# Editing a minibinder against 7-carboxy-7-deazaguanine synthase

The target is bacterial 7-carboxy-7-deazaguanine synthase.

Target sequence: MKGRIFDVFESIQGEGLYLGEKQIFVRMHGCNLSCRYCDTHMDRFREYEPRELIEEIGLYGNDFHSISFTGGEPLLQKEFLKEVLKHTCLLGYKNYLETNATLSGELEDVIDYLDFLSIDLKLPTSTGMGCLWGLHRKFLKIASRKENFIKAVICSTTIEDDLRYAIDLIKDVSPQSILVLQPNSLDYNEHLQVMLQKFREVCTEAKVTACIIPQVHKIAGIK

Starting binder sequence: MSERAKKFLRVLEMLLDLFDRQVPDDDDDDDVEELEESMKEFRKMLDDDASEDELEEFLRKLLRLFRRVMVRNSPRLFARKRR

Predicted complex (target, then binder):
């Protein structure tokens, strides 16, 4: 079995609760969603046997926090991902998953090999897509068994009702999870900043721990 | 200033804006003070044309400190997380 990999590289994590940690990024090709704010364009990939990927990761040594499996959506390649995760666990690496929180069956199959989850809850007024709340609920029930944080991209279009639905979901299913409010635009403007501060206040009033962490790598020009 | 340094300056400006909006002026926690000093040092490094490698290494440390302060300044809802 082979996996489709867009890129493998060492860099600084530019978003979420592990902001600033050194990671090995494995960008897996393909996604099951078409979010309007997505700027990840993967028009090519290389096929890897699991051994080839593990060997390439090993070339970076041990001086990094974790391996970040990201992409598109890594869980689309669950069988390949599972084989790699089993080996990276045995080798003593920490496994970090970035996911759109929609493929709960696939998560169930691999979660024992994961150490950290970055869980992107897709707010309808941010993505311009239909509601995914049912899929997110099923996913989060499984994910709550592991160290995780929840991330929600906030756009100029994002309405408070979507945030409140996310708050209610978190409180119901994963109440210890921290919610990261992530501004979408590299054009960080006063309107978005005012929205973010209001949304943080809404989370505080609802007793959900929330913080604002931007996508630093997009502003810094870091891969 | 180089193109990369200009981007790092924009990062610093965003971190300062977020800090100013979320961290009370009278917060004297050690991490808050360290973050303030680190942002000042990063600005000085940019003004002094530090190398891109030096800037990236410092930025990595600055970002880890920034996230720690932002999380600490959020109200806890449930059980304490291990430090």
């Amino acid at each position: 079995m082979k996996g489709r990999i867009f890129d493998v590289f060492e860099s600084i994590q530019g978003e979420g609760l592990y902001l600033g940690e050194k990671q090995i990024f494995v960008r897996m090709h393909g996604c099951n969603l078409s979010c309007r704010y997505c700027d990840t364009h993967m028009d090519r990939f290389r096929e890897y046997e699991p051994r080839e990927l593990i060997e390439e990761i090993g070339l970076y040594g041990n001086d990094f926090h974790s391996i970040s499996f990201t992409g598109g959506e890594p869980l689309l390649q669950k069988e390949f991902l599972k084989e790699v995760l089993k080996h990276t666990c045995l080798l003593g690496y920490k496994n970090y998953l970035e996911t759109n929180a929609t493929l709960s069956g696939e998560l169930e199959d691999v979660i024992d090999y994961l150490d950290f989850l970055s869980i992107d809850l897709k707010l309808p007024t941010s993505t311009g897509m239909g509601c995914l709340w049912g899929l997110h609920r099923k996913f989060l029930k499984i994910a709550s068994r592991k160290e995780n944080f929840i991330k929600a991209v906030i756009c100029s279009t994002t309405i408070e009702d979507d945030l409140r639905y996310a708050i209610d979901l978190i409180k119901d299913v994963s109440p210890q999870s921290i919610l990261v409010l992530q501004p979408n635009s590299l054009d960080y403007n006063e309107h978005l900043q005012v929205m973010l501060q209001k949304f943080r206040e809404v989370c505080t009033e609802a007793k959900v721990t929330a913080c604002i962490i931007p996508q630093v790598h997009k502003i810094a020009g870091i891969k | 200033m180089s193109e990369r340094a200009k981007k790092f300056l924009r990062v610093l400006e965003m971190l300062l804006d977020l800090f100013d909006r979320q961290v009370p002026d009278d917060d004297d926690d050690d991490d808050v003070e360290e973050l303030e000093e680190s942002m000042k040092e990063f600005r000085k490094m940019l003004d002094d044309d530090a190398s891109e490698d030096e800037l990236e290494e410092f930025l990595r440390k600055l970002l880890r400190l920034f996230r720690r302060v932002m999380v600490r300044n959020s109200p806890r809802l449930f059980a304490r997380k291990r430090r």

All structures and binding effects described here are computed predictions, not measurements.

## Step 1

The binder receives R21->E/Q22->R/R60->F/L77->F. Its R21 forms a salt bridge with target E190 and touches Q193 and Q197, while Q22 contacts target R200 and I212. Predicted affinity decreases sharply. E21 loses target E190 and Q193, and R22 makes no stable contact. Both new charges may be repelled by their positions' former partners.

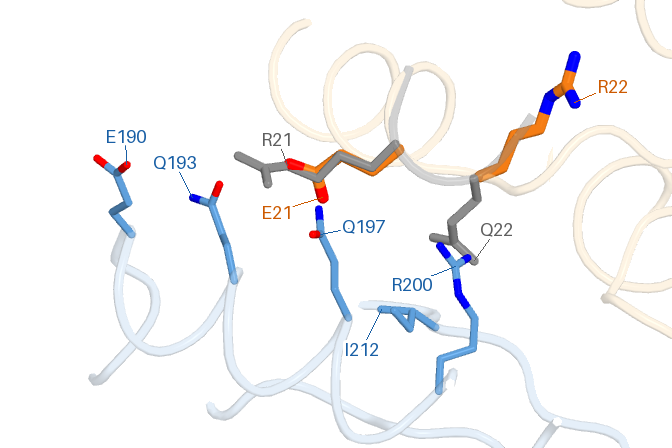
R21->E/Q22->R near target E190, Q193 and R200, with old side chains gray, new ones orange and target residues blue. The close-ups each come from a single predicted structure, whose polar contacts are dashed; a bond that most other predictions lack is treated as absent in the text.

## Step 2

The starting design receives V11->E/D17->N/S74->N. V11 rests against target V216, I219 and A220; D17 and S74 hydrogen-bond to target Q193 and the A210 backbone, respectively. The variant scores far below the start. The binder shifts, N74 bonds to target Q176 and T209, and E11 retains only I219, suggesting that this nonpolar patch disfavors a carboxylate.

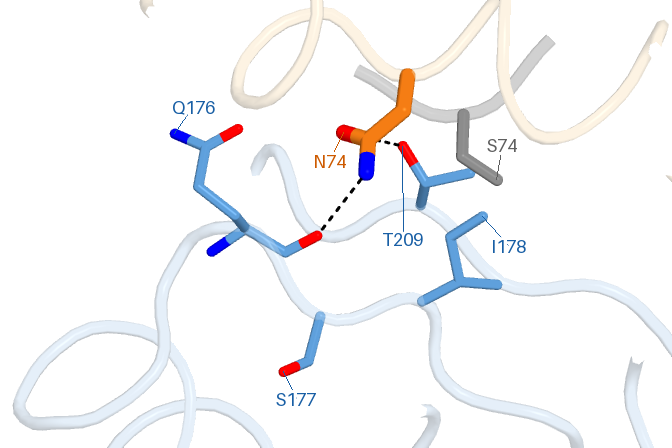
S74->N near target Q176, I178 and T209, with the old binder overlaid on the new pose.

## Step 3

Next comes R60->A/V71->A/F78->V. Binder R60 touches target I12 and G20, whereas V71 and F78 only graze the target. Predicted affinity increases, making this the best design so far. A60 keeps target I12 and binder M14 gains V216, but binder N73 and S74 lose hydrogen bonds. The contacts do not clearly explain the gain.

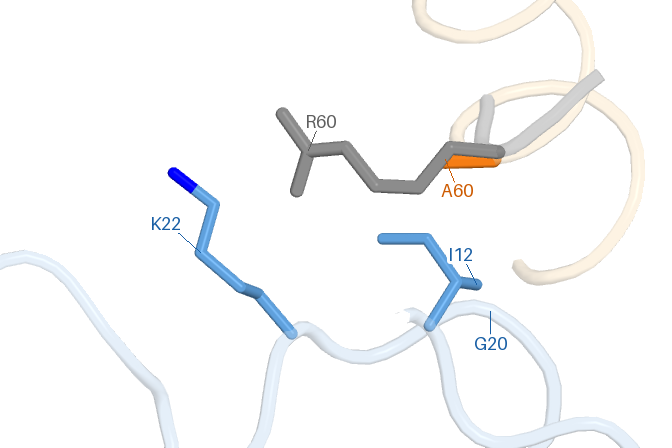
R60->A beside target I12 and G20.

## Step 4

In R4->K/R10->K/R64->E/N73->S, the only closely engaged binder residue is R64, which hydrogen-bonds to the target G20 backbone and lies against E21. The variant is predicted to bind worse than the step 3 design. E64 loses that bond and puts negative charge near target E21, so repulsion probably contributes.

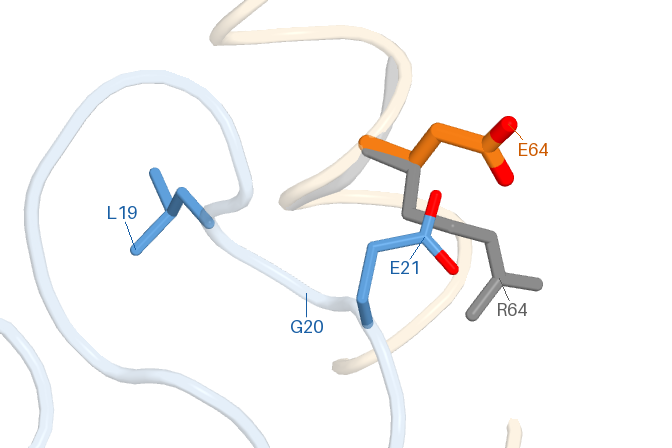
R64->E beside target L19, G20 and E21.

## Step 5

This step makes R67->A/P75->K/L77->Q/R82->L. Binder R67 bonds to the target backbone at L17 and L19 and pairs with E21; the other three make little or no contact. The variant scores above the step 3 design and becomes the best design so far.

A67 retains only target L17, but K75 now touches target I178, Q77 hydrogen-bonds to R200, and L82 meets K207. Binder Q22, R64 and M70 also gain contacts. The broader interface may outweigh the lost arginine bonds, although no single edit can be credited.

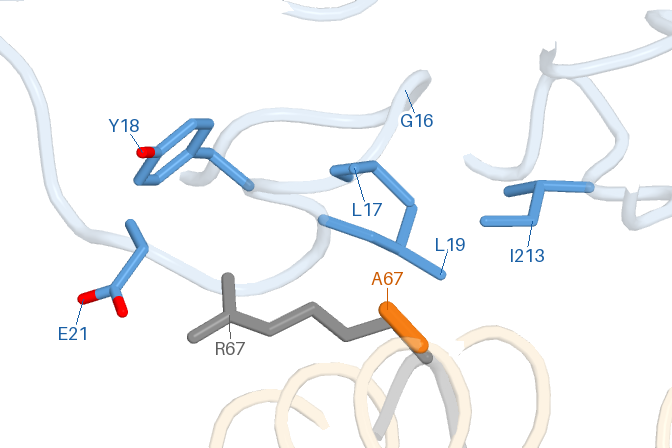
R67->A near target L17, L19 and E21.

## Step 6

The edits are A67->D/A71->S/S74->N/K75->R. Binder A67, S74 and K75 contact target L17, A210 and I178, respectively. Predicted affinity decreases greatly from step 5. N74 adds a bond to target R200, but binder Q22 and R64 lose bonds to the target backbone. D67 sits against target L17 and L19, where shielding its charge from water is probably costly.

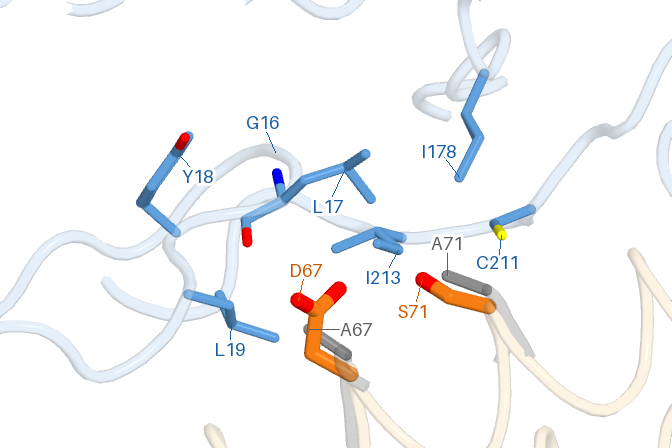
A67->D/A71->S near target L17, L19, I178 and C211.

## Step 7

The binder receives R4->Q/M14->E/R21->K/Q77->R. M14 touches target Y188, P214 and I219, R21 pairs with target E190, and Q77 bonds to R200. Predicted affinity is essentially unchanged, so the step 5 design stays. Q4, E14 and K21 hydrogen-bond to target A220, Y188 and Q193, respectively. These bonds may offset the lost salt bridge and the like charges of binder R77 and target R200.

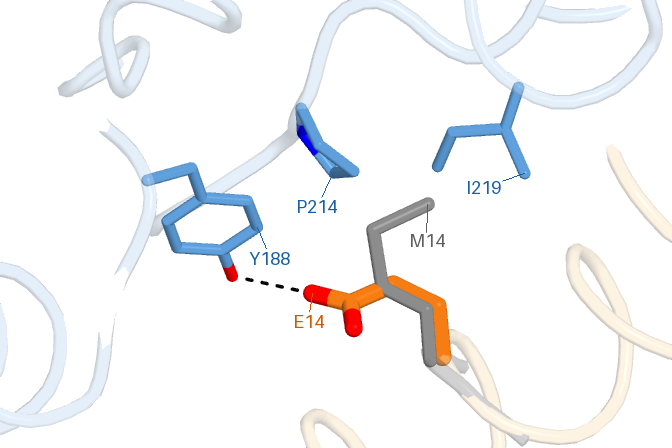
M14->E beside target Y188, P214 and I219.

## Step 8

Next is R21->T/F66->L/A67->F/K81->P. Binder R21 and K81 form salt bridges with target E190 and E205, and A67 touches L17. The variant scores far below the best design so far. Both bridges vanish, F67 gains no new partner, and the binder's first helix loses some packing. Threonine may be too short, and proline may disturb the last helix.

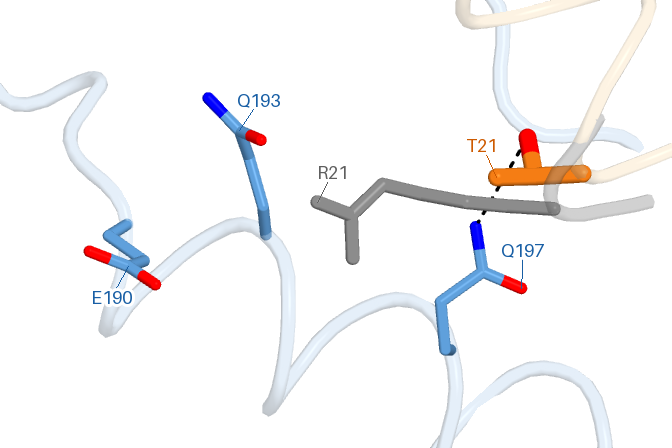
R21->T near target E190, Q193 and Q197.

## Step 9

In V11->E/L63->F/K75->V, binder V11 and L63 both start against target V216, and K75 against I178. The variant is predicted to bind much worse. E11 again keeps only target I219, F63 loses G20, and V75 loses I178. The resemblance to step 2 suggests a cost for glutamate at position 11, though neither step isolates it.

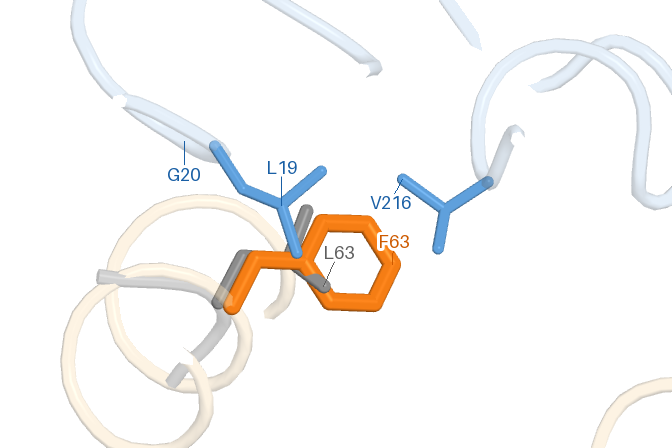
L63->F beside target L19, G20 and V216.

## Step 10

This step makes R4->F/V11->L/R64->A/V78->S. Binder V11 touches the patch around target A220, R64 contacts L19, G20 and E21, and V78 contacts T204, K207 and T209. Predicted affinity decreases. L11 loses target A220, A64 keeps only its backbone bond to L19, and S78 trades its packing for a bond to T209. Reduced packing is a plausible cause.

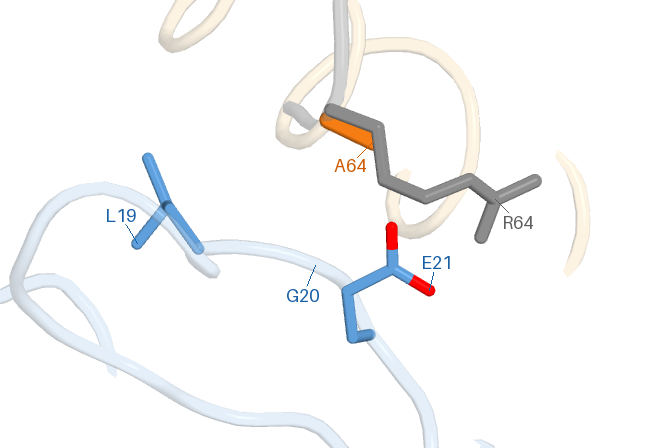
R64->A beside target L19, G20 and E21.

## Step 11

The edits are K7->V/M14->V/A67->I/V78->R, at binder positions whose target partners include A220, P214, L17 and T204, respectively. The variant scores far below the step 5 design. I67 adds target L19 and I213, and R78 bonds to the P175 and K207 backbones. However, V14 loses P214, and binder F8, R21 and R64 lose contacts. Added bulk may displace the surrounding interface.

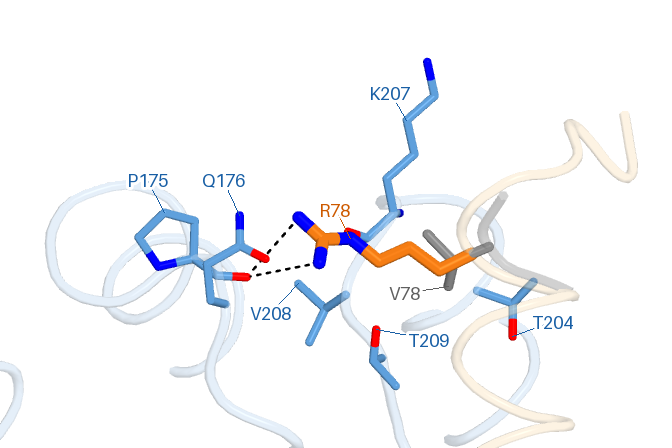
V78->R near target P175, K207 and T209.

## Step 12

Next comes A60->E/L63->G/K81->R. Binder A60 touches target I12, L63 rests against L19, G20 and V216, and K81 pairs with E205. Predicted affinity decreases. E60 meets target H217, R81 bonds to P175, K207 and T209, and the salt bridges to target E190 and E205 disappear. Glycine gives up leucine's packing and may also loosen the helix.

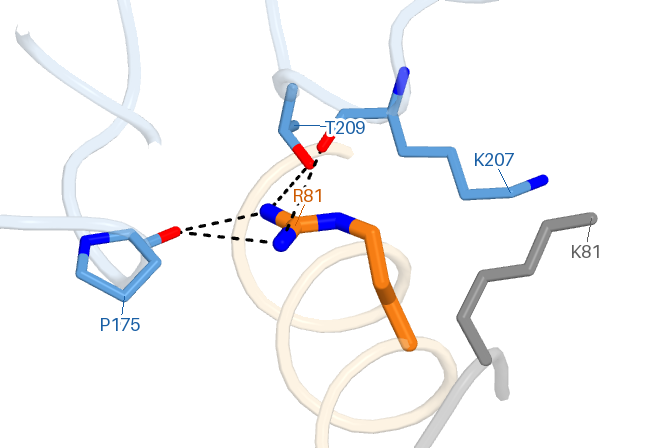
K81->R near target P175, K207 and T209, with the old binder overlaid on the new pose.

## Step 13

The binder receives M14->F/L63->E/M70->I/K75->E. The old residues touch largely nonpolar target surfaces, including P214, V216, C211 and I178, respectively. The variant is predicted to bind far worse. It cannot be placed reliably on the target, so its contacts are unknown. Carboxylates facing nonpolar surfaces are one possible cause.

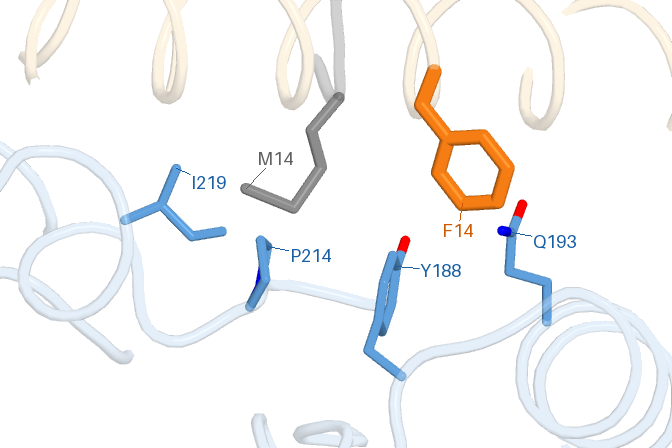
M14->F near target Y188, P214 and I219, with the variant overlaid on the earlier design's pose.

## Step 14

In K7->P/F8->M/R10->N/R21->M, binder K7 and F8 initially touch target A220, and R21 contacts E190, Q193 and Q197. The variant scores about level with the best design so far and is not kept. M8 disengages, while M21 loses the salt bridge but retains target Q193 and Q197. With steps 1, 7 and 8, this suggests that reaching both glutamines matters more than positive charge.

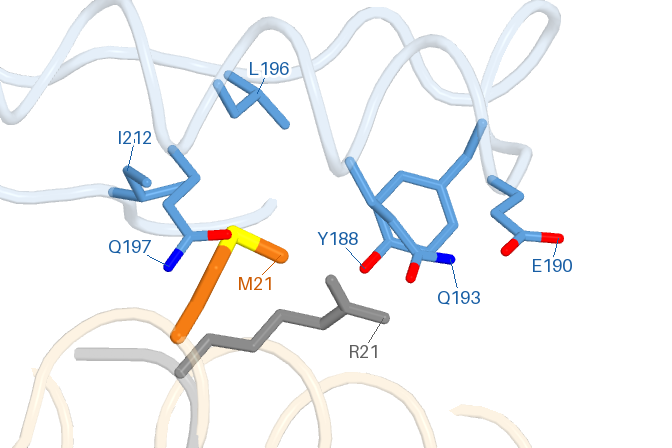
R21->M near target E190, Q193 and Q197.

## Step 15

The edits are F8->R/R64->Q/L82->F. Binder F8 touches target A220, R64 contacts L19, G20 and E21, and L82 meets K207. Predicted affinity holds roughly steady, and the edits are not kept. R8 loses contact and F82 adds target E205. Q64 preserves arginine's contacts, unlike glutamate or alanine, probably because it can also donate a side-chain hydrogen bond.

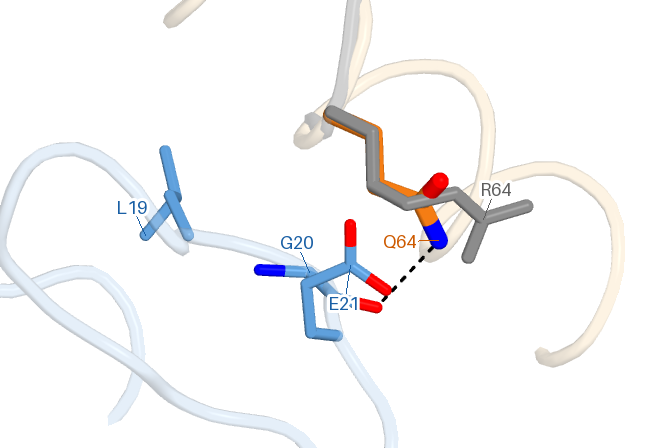
R64->Q beside target L19, G20 and E21.

## What the predictions favor

The best design overall comes from step 5. It carries R60->A/R67->A/V71->A/P75->K/L77->Q/F78->V/R82->L and is predicted to bind better than the start, with a confidently modelled interface.

Final binder sequence: MSERAKKFLRVLEMLLDLFDRQVPDDDDDDDVEELEESMKEFRKMLDDDASEDELEEFLAKLLRLFARVMARNSKRQVARKLR

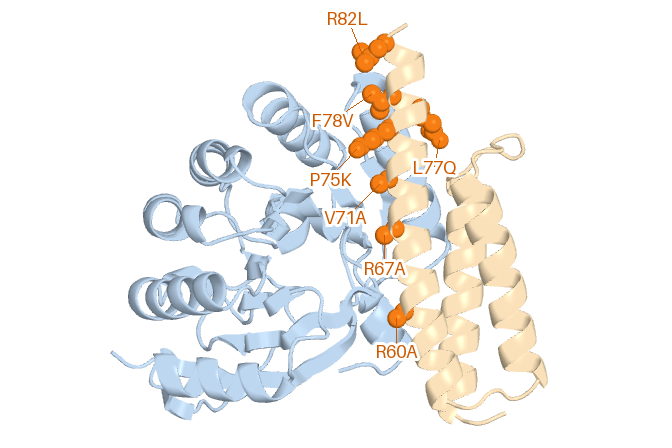
The final complex, with the target pale blue, the binder pale orange and side chains that differ from the start as orange spheres.

Because every step combines edits, preferences at single positions are inferences. The predictions favor a nonpolar core: binder V11 against target V216, I219 and A220, and binder L63 against target L19 and V216. Binder L18, never edited, adds packing against target I212 and P214. Small residues appear to suit binder positions 60, 67 and 71.

Around this core, binder position 21 favors a long side chain (arginine, lysine or methionine) that reaches target Q193 and Q197. Position 64 favors a donor to the target G20 backbone, such as arginine or glutamine. Binder Q22 and Q77 offer neutral partners to target R200, while binder K75, V78, K81 and L82 extend the interface over target I178, T204, E205 and K207.

The predictions disfavor designs with acidic residues at binder positions 11, 21, 63, 64 or 67, bulk at 67, asparagine at 74, or a replacement for L63. New hydrogen bonds at the edge do not reliably compensate for lost core packing.